# Side-chain replacements in a minibinder for a CdiA-CT RNase A domain protein

The target is a bacterial protein from Cyanophyceae that contains a CdiA-CT RNase A domain, and the sequence here may be just one domain of it. Its binding site spans helices, strands and loops and is rich in arginine, a residue with a positively charged tip and a hydrocarbon stem that other side chains can lie against.

Target sequence: MLTHWKQSLAKSAGLLAVLTLVQSLYFTQSASAQCVPSNFSSNWLQRQEYLGGHTIDRHVGKSDQQLVDRLINAPRISAASTYSDLGTAATNIQAALRANRNRLNSWVLDAARGEKRAVNYRAREVVGRVASRPASMSNISNSRKLRAVMKKTAKGDCLLLTSYPAR

The starting design is a helical minibinder of 72 residues: MLTAEDRELLQELDRNLVRLGREPADIVYDNDDVLRDGDPEARRHVREAIRAFNAGDREERRRLVNDFLDQQ

The predicted pose of the binder on its target:
């Protein structure tokens, strides 16, 4: 059984294993190029922040006075807003990305590296507060609406650059 | 109150965003809110930004959208 022919069959089996591995790697690489992950880890939002996002820094747990102060100090922004807390942000941002999955996954295929894309979502609950111009404590309201901004990374997938409650 | 000029700026912004393959709502609603209700400095800044965007070529328009999103 381990004659000249058995050595040839072993070489053929090795070649088939290599072809199978190449096909598996090709499928894996195609799937990993998606913008919206199939599943979100429990620390997904914190990981986006670690990787260069600024959702938590700018838009989570801010007081009404901090929102007004941001409008005063940043004349280029139209509003300043905050999610109520980290859990509300993570839950509703992930819902927004799921609702926009097909749009974002299609967009990332053709986007340039570093290109940004905004998507909108209306949550089923109030997600936070929005301070509008003119900047004052009297121009702050609750909102169910949010915007998420994705960035195409150098690796070809997406980073959540920022997300915030919107009017 | 939106002026006729502001409505024309927003309509041109909308057309140029569609040409880039973007949804107008992603950007137009923020600019509409500022032009409608913003203070004079914010309105002037937004008008200048829209005019620069509308005057740019495709690559300049992409750059300006990315810069706008970076500020948020």
């Amino acid at each position: 059984m381990l004659t000249h022919w058995k050595q040839s069959l072993a070489k053929s089996a090795g070649l088939l294993a290599v072809l199978t591995l190449v096909q598996s790697l090709y499928f894996t690489q195609s799937a990993s190029a998606q913008c919206v992950p199939s599943n979100f880890s429990s620390n997904w939002l914190q990981r986006q922040e670690y990787l260069g996002g600024h959702t938590i820094d700018r838009h989570v747990g801010k007081s009404d006075q901090q929102l007004v102060d941001r409008l005063i100090n940043a004349p280029r922004i139209s509003a300043a807003s905050t999610y109520s807390d980290l859990g509300t942000a993570a839950t509703n941002i992930q819902a927004a990305l799921r609702a926009n999955r097909n749009r974002l996954n299609s967009w990332v295929l053709d986007a340039a590296r570093g290109e940004k894309r905004a998507v909108n979502y209306r949550a089923r609950e109030v997600v936070g507060r929005v301070a509008s111009r003119p900047a004052s404590m009297s121009n702050i309201s609750n909102s169910r609406k949010l915007r998420a901004v994705m960035k195409k990374t150098a690796k070809g997938d997406c980073l959540l650059l920022t997300s915030y409650p919107a009017r | 109150m939106l002026t006729a000029e502001d409505r024309e700026l927003l309509q041109e912004l909308d057309r140029n965003l569609v040409r880039l393959g973007r949804e107008p709502a992603d950007i137009v609603y923020d600019n509409d809110d500022v032009l409608r209700d913003g203070d004079p400095e914010a309105r002037r800044h937004v008008r200048e930004a829209i005019r620069a965007f509308n005057a740019g070529d495709r690559e300049e328009r992409r750059r300006l959208v990315n810069d706008f999103l970076d500020q948020q």

All structures and binding outcomes here come from prediction, and none has been measured. Each trial makes one or more replacements in the best design so far and is compared with it.

## Trial 1: Q71L

Carrying Q71L, the binder is predicted to bind better than the starting design. Gln71, in the binder's fourth helix, makes a backbone hydrogen bond to the target's Arg70. Leucine keeps that bond and also rests against the target's Arg76, so the gain plausibly comes from a nonpolar side chain covering the arginine's stem. Q71L is carried forward.

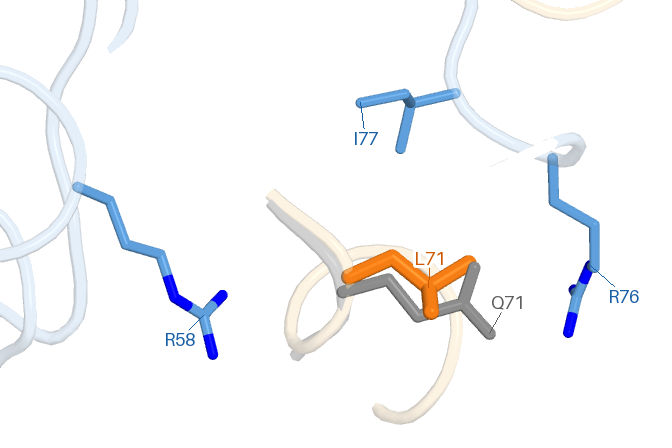
Q71L beside the target's Arg58, Arg76 and Ile77, with the old side chain in gray, the new one in orange and target residues in blue. Here and below, any dashes link polar atoms that lie close in one sampled model; only those that persist from model to model count as bonds in the text.

## Trial 2: R22K + L71G

Once R22K + L71G is introduced, the modelled interaction weakens. At binder loop position 22, lysine preserves arginine's salt bridge to the target's Glu115 and its hydrogen bond to the backbone of Lys116. Gly71 still bonds through its backbone but has no side chain to lay against the target's Arg76. That loss, along with glycine's flexibility, may explain the result, although the two replacements cannot be separated. Neither is kept.

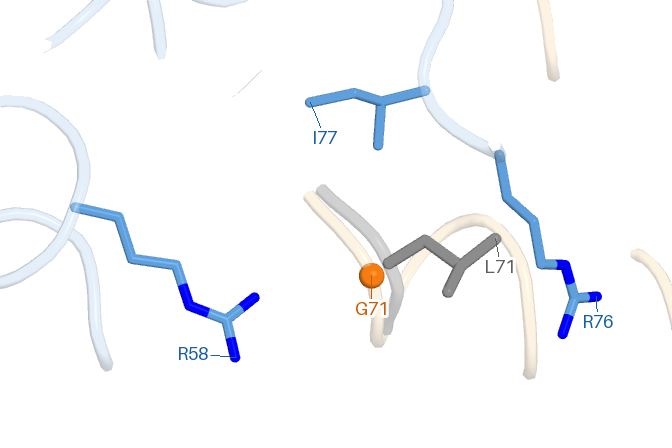
L71G with the target's Arg58, Arg76 and Ile77.

## Trial 3: V34S

From what the model says, V34S likely diminishes binding a great deal. Val34, in the binder's second helix, sits against Ser78 in a target loop. With serine there, the binder cannot be placed reliably, so there are no new contacts to read. A smaller, polar side chain probably fails to supply the packing that valine offers. Valine stays.

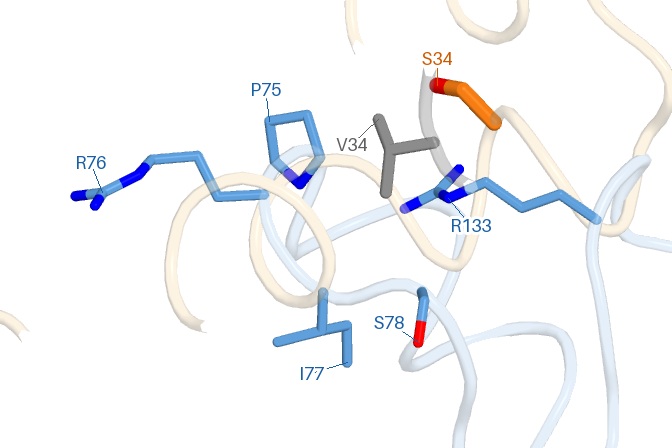
V34S, laid onto the earlier design's pose, with the target's Pro75, Arg76, Ile77, Ser78 and Arg133.

## Trial 4: A49Y

With A49Y, the binder is expected to bind less well than the best design so far. Ala49, in its third helix, only grazes the target's Arg76, and tyrosine finds no lasting contact. The binder shifts, and its Arg22 loses its links to the target's Glu115 and Lys116. The ring may be too bulky for the original arrangement, and it is dropped.

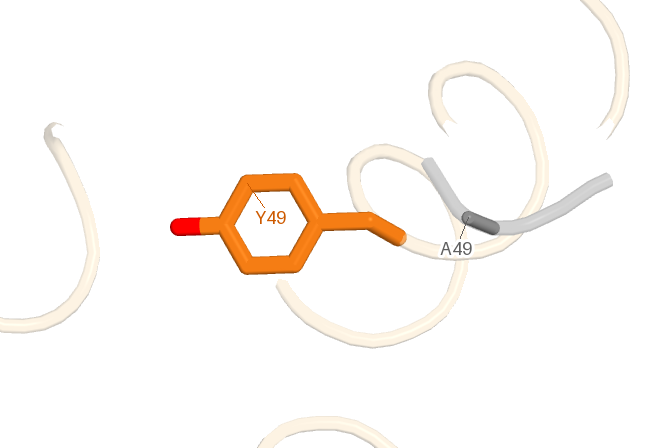
A49Y, with the old binder laid onto the new pose and no target residue close enough to draw.

## Trial 5: L69V

Once L69V is in place, the computed interaction weakens. Leu69, in the binder's fourth helix, nestles against Lys116, Arg117 and Val149 on the target's strands. Valine still meets Lys116 and Val149 but misses Arg117. It is shorter and less comfortable in a helix, and either could account for the decline. Leucine is retained.

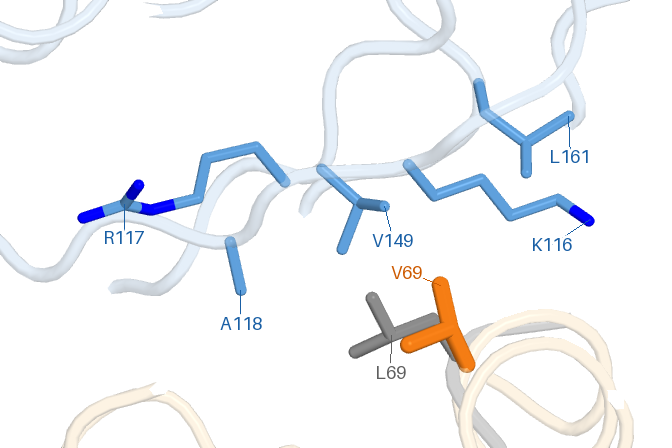
L69V among the target's Lys116, Arg117, Ala118, Val149 and Leu161.

## Trial 6: E23D

The model suggests that E23D diminishes binding. Glu23, in a binder loop, forms a salt bridge with the target's Arg103, whereas aspartate holds no consistent contact. The charge is the same, but a side chain one carbon shorter apparently cannot deliver it. Some packing elsewhere also goes, so the bridge may not be the whole story. Glutamate stays.

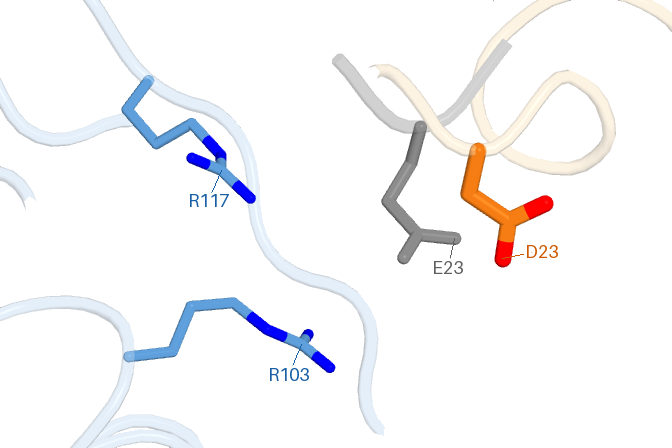
E23D with the target's Arg103 and Arg117.

## Trial 7: V34Y

Carrying V34Y, the binder is impaired in predicted binding. Tyrosine lies against the target's Ser78 just as valine does, so the contacts do not explain the drop. Taken with the serine result, it suggests that this spot prefers a compact nonpolar side chain. The replacement is set aside.

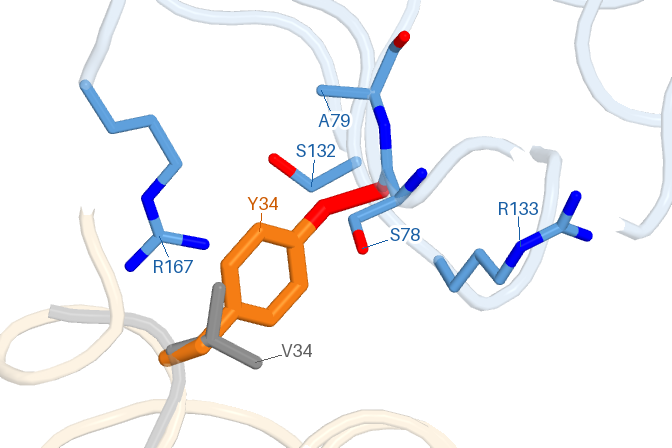
V34Y, with the old binder laid onto the new pose, near the target's Ser78, Ala79, Ser132, Arg133 and Arg167.

## Trial 8: D26E

Once D26E is introduced, the predicted interaction persists at about the same strength. Asp26, in the binder's second helix, leans on the target's Arg147, while the longer glutamate just brushes Asn120. The binder's Asp30 gains a backbone hydrogen bond to the target's Ser78, but its Arg22 and Glu23 lose their salt bridges. These changes may roughly cancel, and aspartate remains.

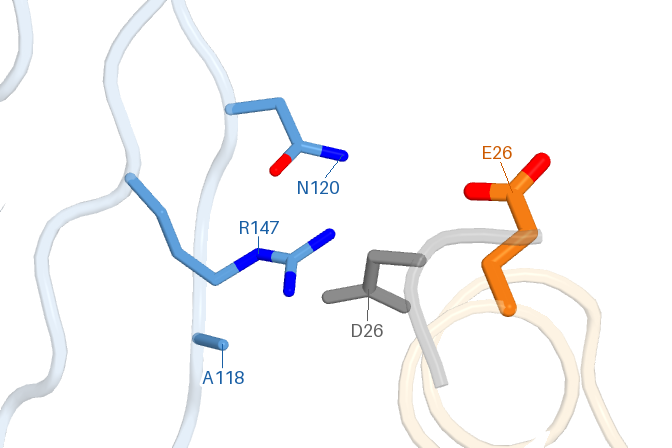
D26E with the target's Ala118, Asn120 and Arg147.

## Trial 9: Q72H

According to the model, Q72H likely reduces binding. Gln72, the binder's last residue, touches the target's Tyr164 and makes backbone hydrogen bonds to His59 and Arg70. Histidine keeps Tyr164 and His59, trades the Arg70 bond for bonds to Arg58 and Thr162, and reaches Ile77. However, the binder shifts, and its Asp26, Asp37 and Ala42 lose packing, which may outweigh the local gains. Glutamine is kept.

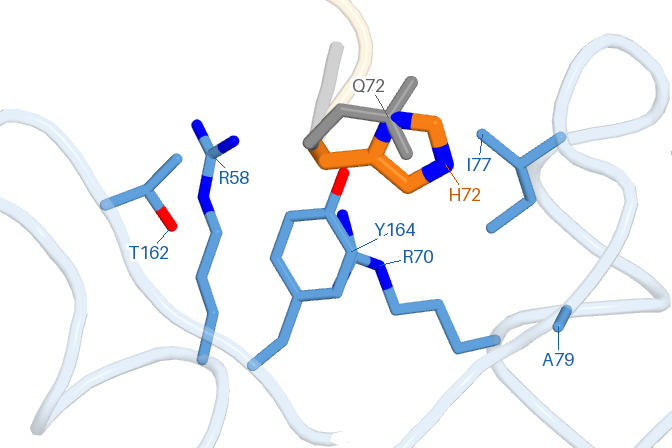
Q72H with the target's Arg58, Arg70, Ile77, Ala79, Thr162 and Tyr164.

## Trial 10: H45A

With H45A, the binder improves in predicted binding over the best design so far. His45, in its third helix, lies against the target's Pro75 and Arg76, and alanine keeps both contacts. The binder's Ala49 now settles onto Arg76 too, and its Leu71 adds a backbone hydrogen bond to the target's Arg58. Less bulk seems to let the helix fit this target loop more closely. H45A joins Q71L.

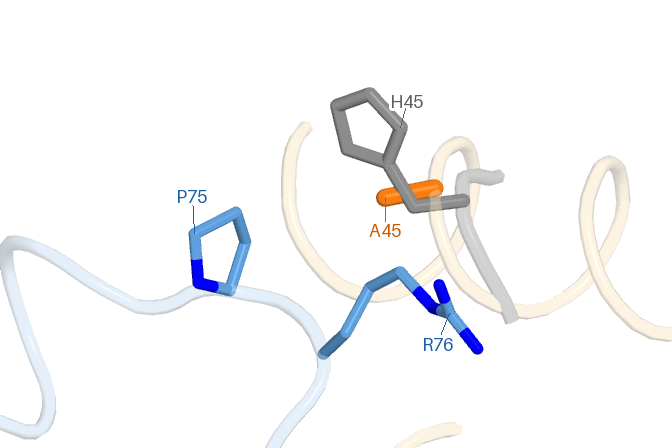
H45A beside the target's Pro75 and Arg76.

## Trial 11: D26Q

Once D26Q is made, the modelled interaction weakens. In the best design so far, Asp26 has a hydrogen bond to the target's Asn120 and a salt bridge to Arg147. Neutral glutamine still touches Arg147 but makes neither bond. Since the similarly sized glutamate is tolerated in trial 8, the missing charge is the likelier cause. Aspartate stays.

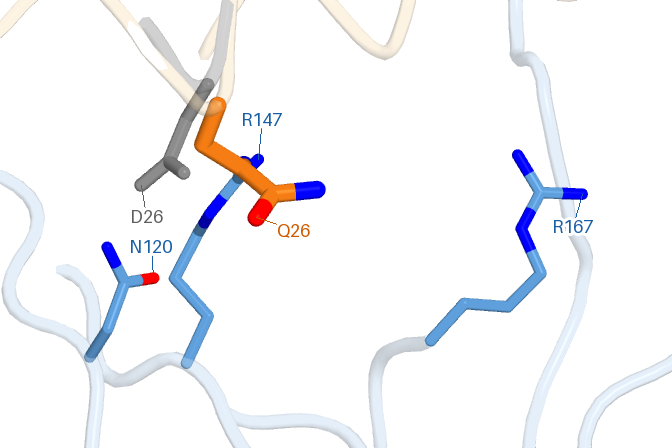
D26Q with the target's Asn120, Arg147 and Arg167.

## Trial 12: V34N + L71V

From what the model says, V34N + L71V likely diminishes binding sharply. The binder's Asn34 stays against the target's Ser78 and adds a hydrogen bond to Arg133, but the binder's nearby Asp30 loses its hold on Ser78. Val71 keeps the backbone bond to the target's Arg70 while losing Arg58 and the packing against Arg76. Both replacements reduce nonpolar surface at the interface, so either could contribute. Both are dropped.

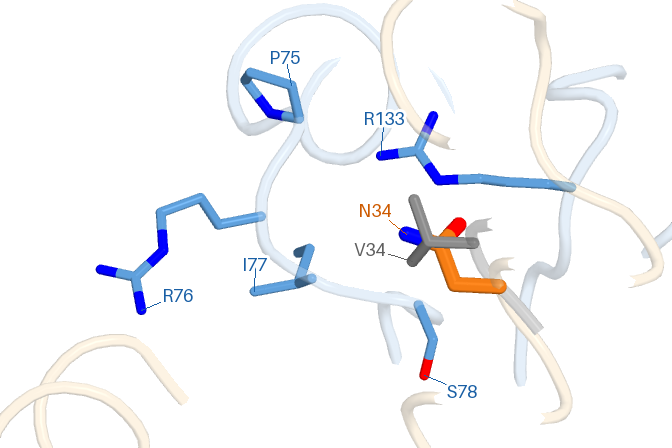
V34N with the target's Pro75, Arg76, Ile77, Ser78 and Arg133.

## Trial 13: D32Y

Carrying D32Y, the binder is computed to bind better. Neither aspartate nor tyrosine at this position in its second helix makes lasting contact with the target, and its Asp30 loses a hydrogen bond to the target's Ser78. The contacts do not explain the gain, which might arise within the binder itself. D32Y is carried forward with Q71L and H45A.

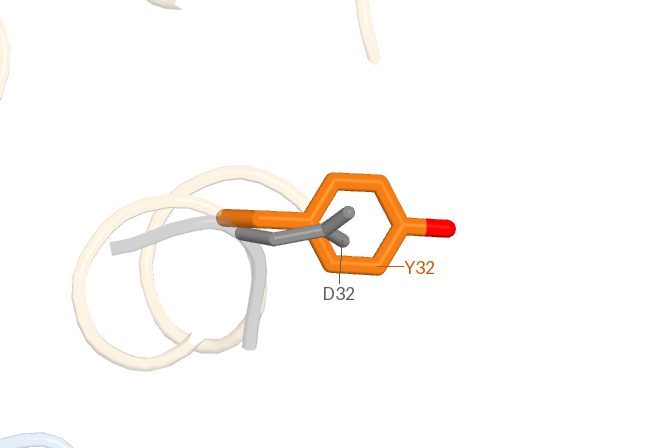
D32Y, with no target residue near enough to draw.

## Trial 14: D14G + F68Y

Once D14G + F68Y is introduced, the predicted interaction strengthens. Position 14, in the binder's first helix, has no stable partner on the target before or after. In the fourth helix, Tyr68 only skims the target's Arg76, as phenylalanine does. The interface offers no clear reason for the gain, and neither replacement can be credited alone. Both are kept.

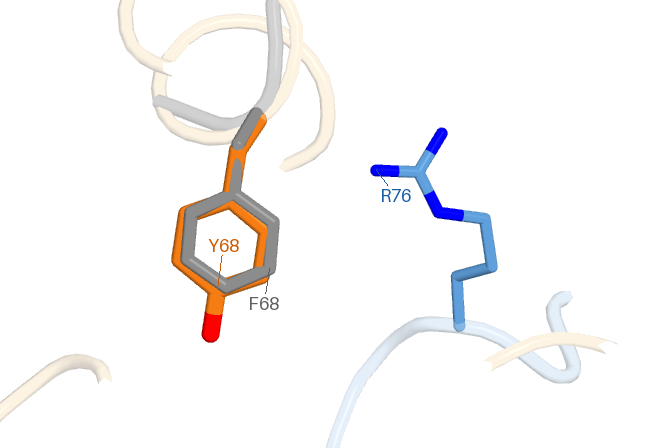
F68Y near the target's Arg76.

## Trial 15: D26E + L71E

The model indicates that D26E + L71E likely diminishes binding greatly. The binder's Glu26 retains aspartate's bonds to the target's Asn120 and Arg147. Its Glu71 keeps the backbone bonds, swaps leucine's packing against the target's Arg76 for a salt bridge, and touches Ile77.

Those contacts look favorable and do not themselves explain the drop. D26E alone is about neutral in an earlier design, so suspicion falls on L71E: a salt bridge may not repay the cost of losing nonpolar packing and drawing a charge out of water. Neither replacement is kept.

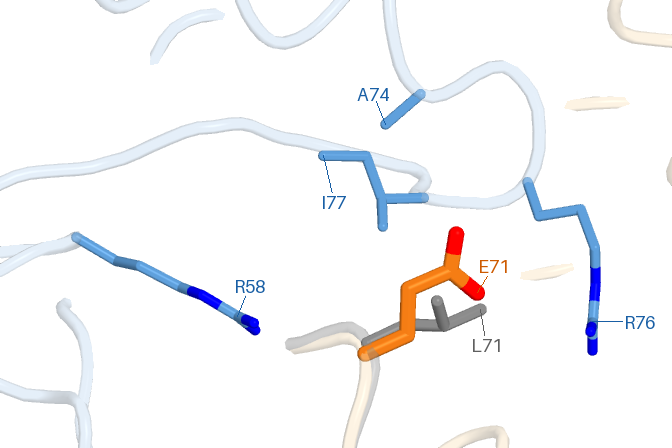
L71E with the target's Arg58, Ala74, Arg76 and Ile77.

## Trial 16: A42V

With A42V, the binder is predicted to bind far less well than the best design so far. Alanine and valine both meet the target's Pro75 from the third helix. With valine, though, the binder's Ala45 loses its packing against Pro75, its Ala49 loses that against Arg76, and its Asp70 gives up a backbone hydrogen bond to the target's His54. The branched side chain may prop the helix away from the loop. Alanine stays.

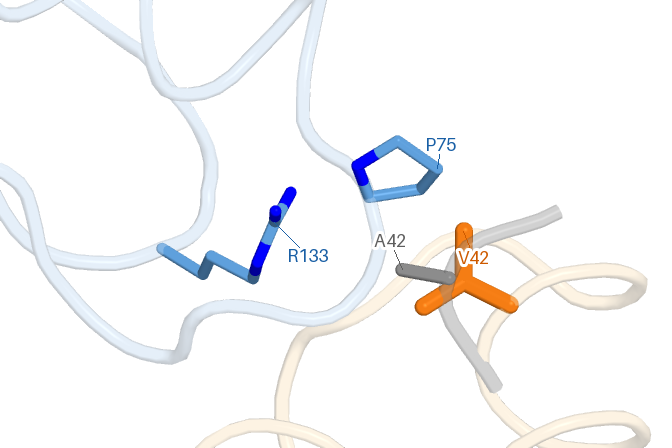
A42V beside the target's Pro75 and Arg133.

## The resulting design: D14G + D32Y + H45A + F68Y + Q71L

The best design overall has this sequence: MLTAEDRELLQELGRNLVRLGREPADIVYDNYDVLRDGDPEARRAVREAIRAFNAGDREERRRLVNDYLDLQ

It is predicted to bind far better than the starting design, and its interface is modelled with confidence.

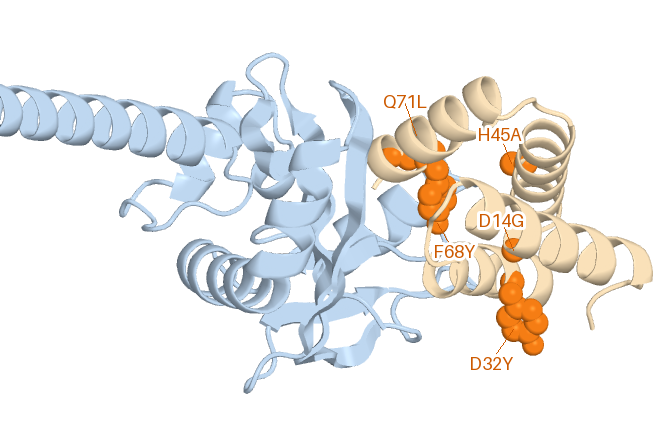
The whole final complex, with the target in pale blue, the binder in pale orange and the side chains that differ from the start as orange spheres.

## What this target wants from a binder

The predictions favor an acidic face on the binder's second helix, with Asp26 and Asp30 pairing with the target's Arg147, and Asp33 with its Arg167. Position 26 appears to need the negative charge, while position 34 does best with compact, nonpolar valine against the target's Ser78 and Arg133. Elsewhere, the binder's Arg22 and Arg62 pair with the target's Glu115. Glutamate is preferred to aspartate at binder position 23, although its salt bridge is absent from the final interface.

Along the third helix, the predictions favor small side chains, with alanines at 42, 45 and 49 facing the target's Pro75 and Arg76. In the fourth they favor leucine, at 69 against the target's Lys116 and Val149 and at 71 against Arg76. The binder's Asn66 and Asp70 also engage Lys116, its Gln72 rests on the target's Tyr164, and its tail hydrogen-bonds to the target through the backbone. Tyr32 and the Gly14 and Tyr68 pair are favored in the binder for reasons the contacts leave open.

The changes to avoid, by these predictions, are added bulk on the third helix's contact face, a polar or large residue at 34, a shorter side chain at 69, histidine at 72 and probably a negative charge at 71. Even on this arginine-rich surface, a new salt bridge does not guarantee better predicted binding, and a close fit seems to matter at least as much.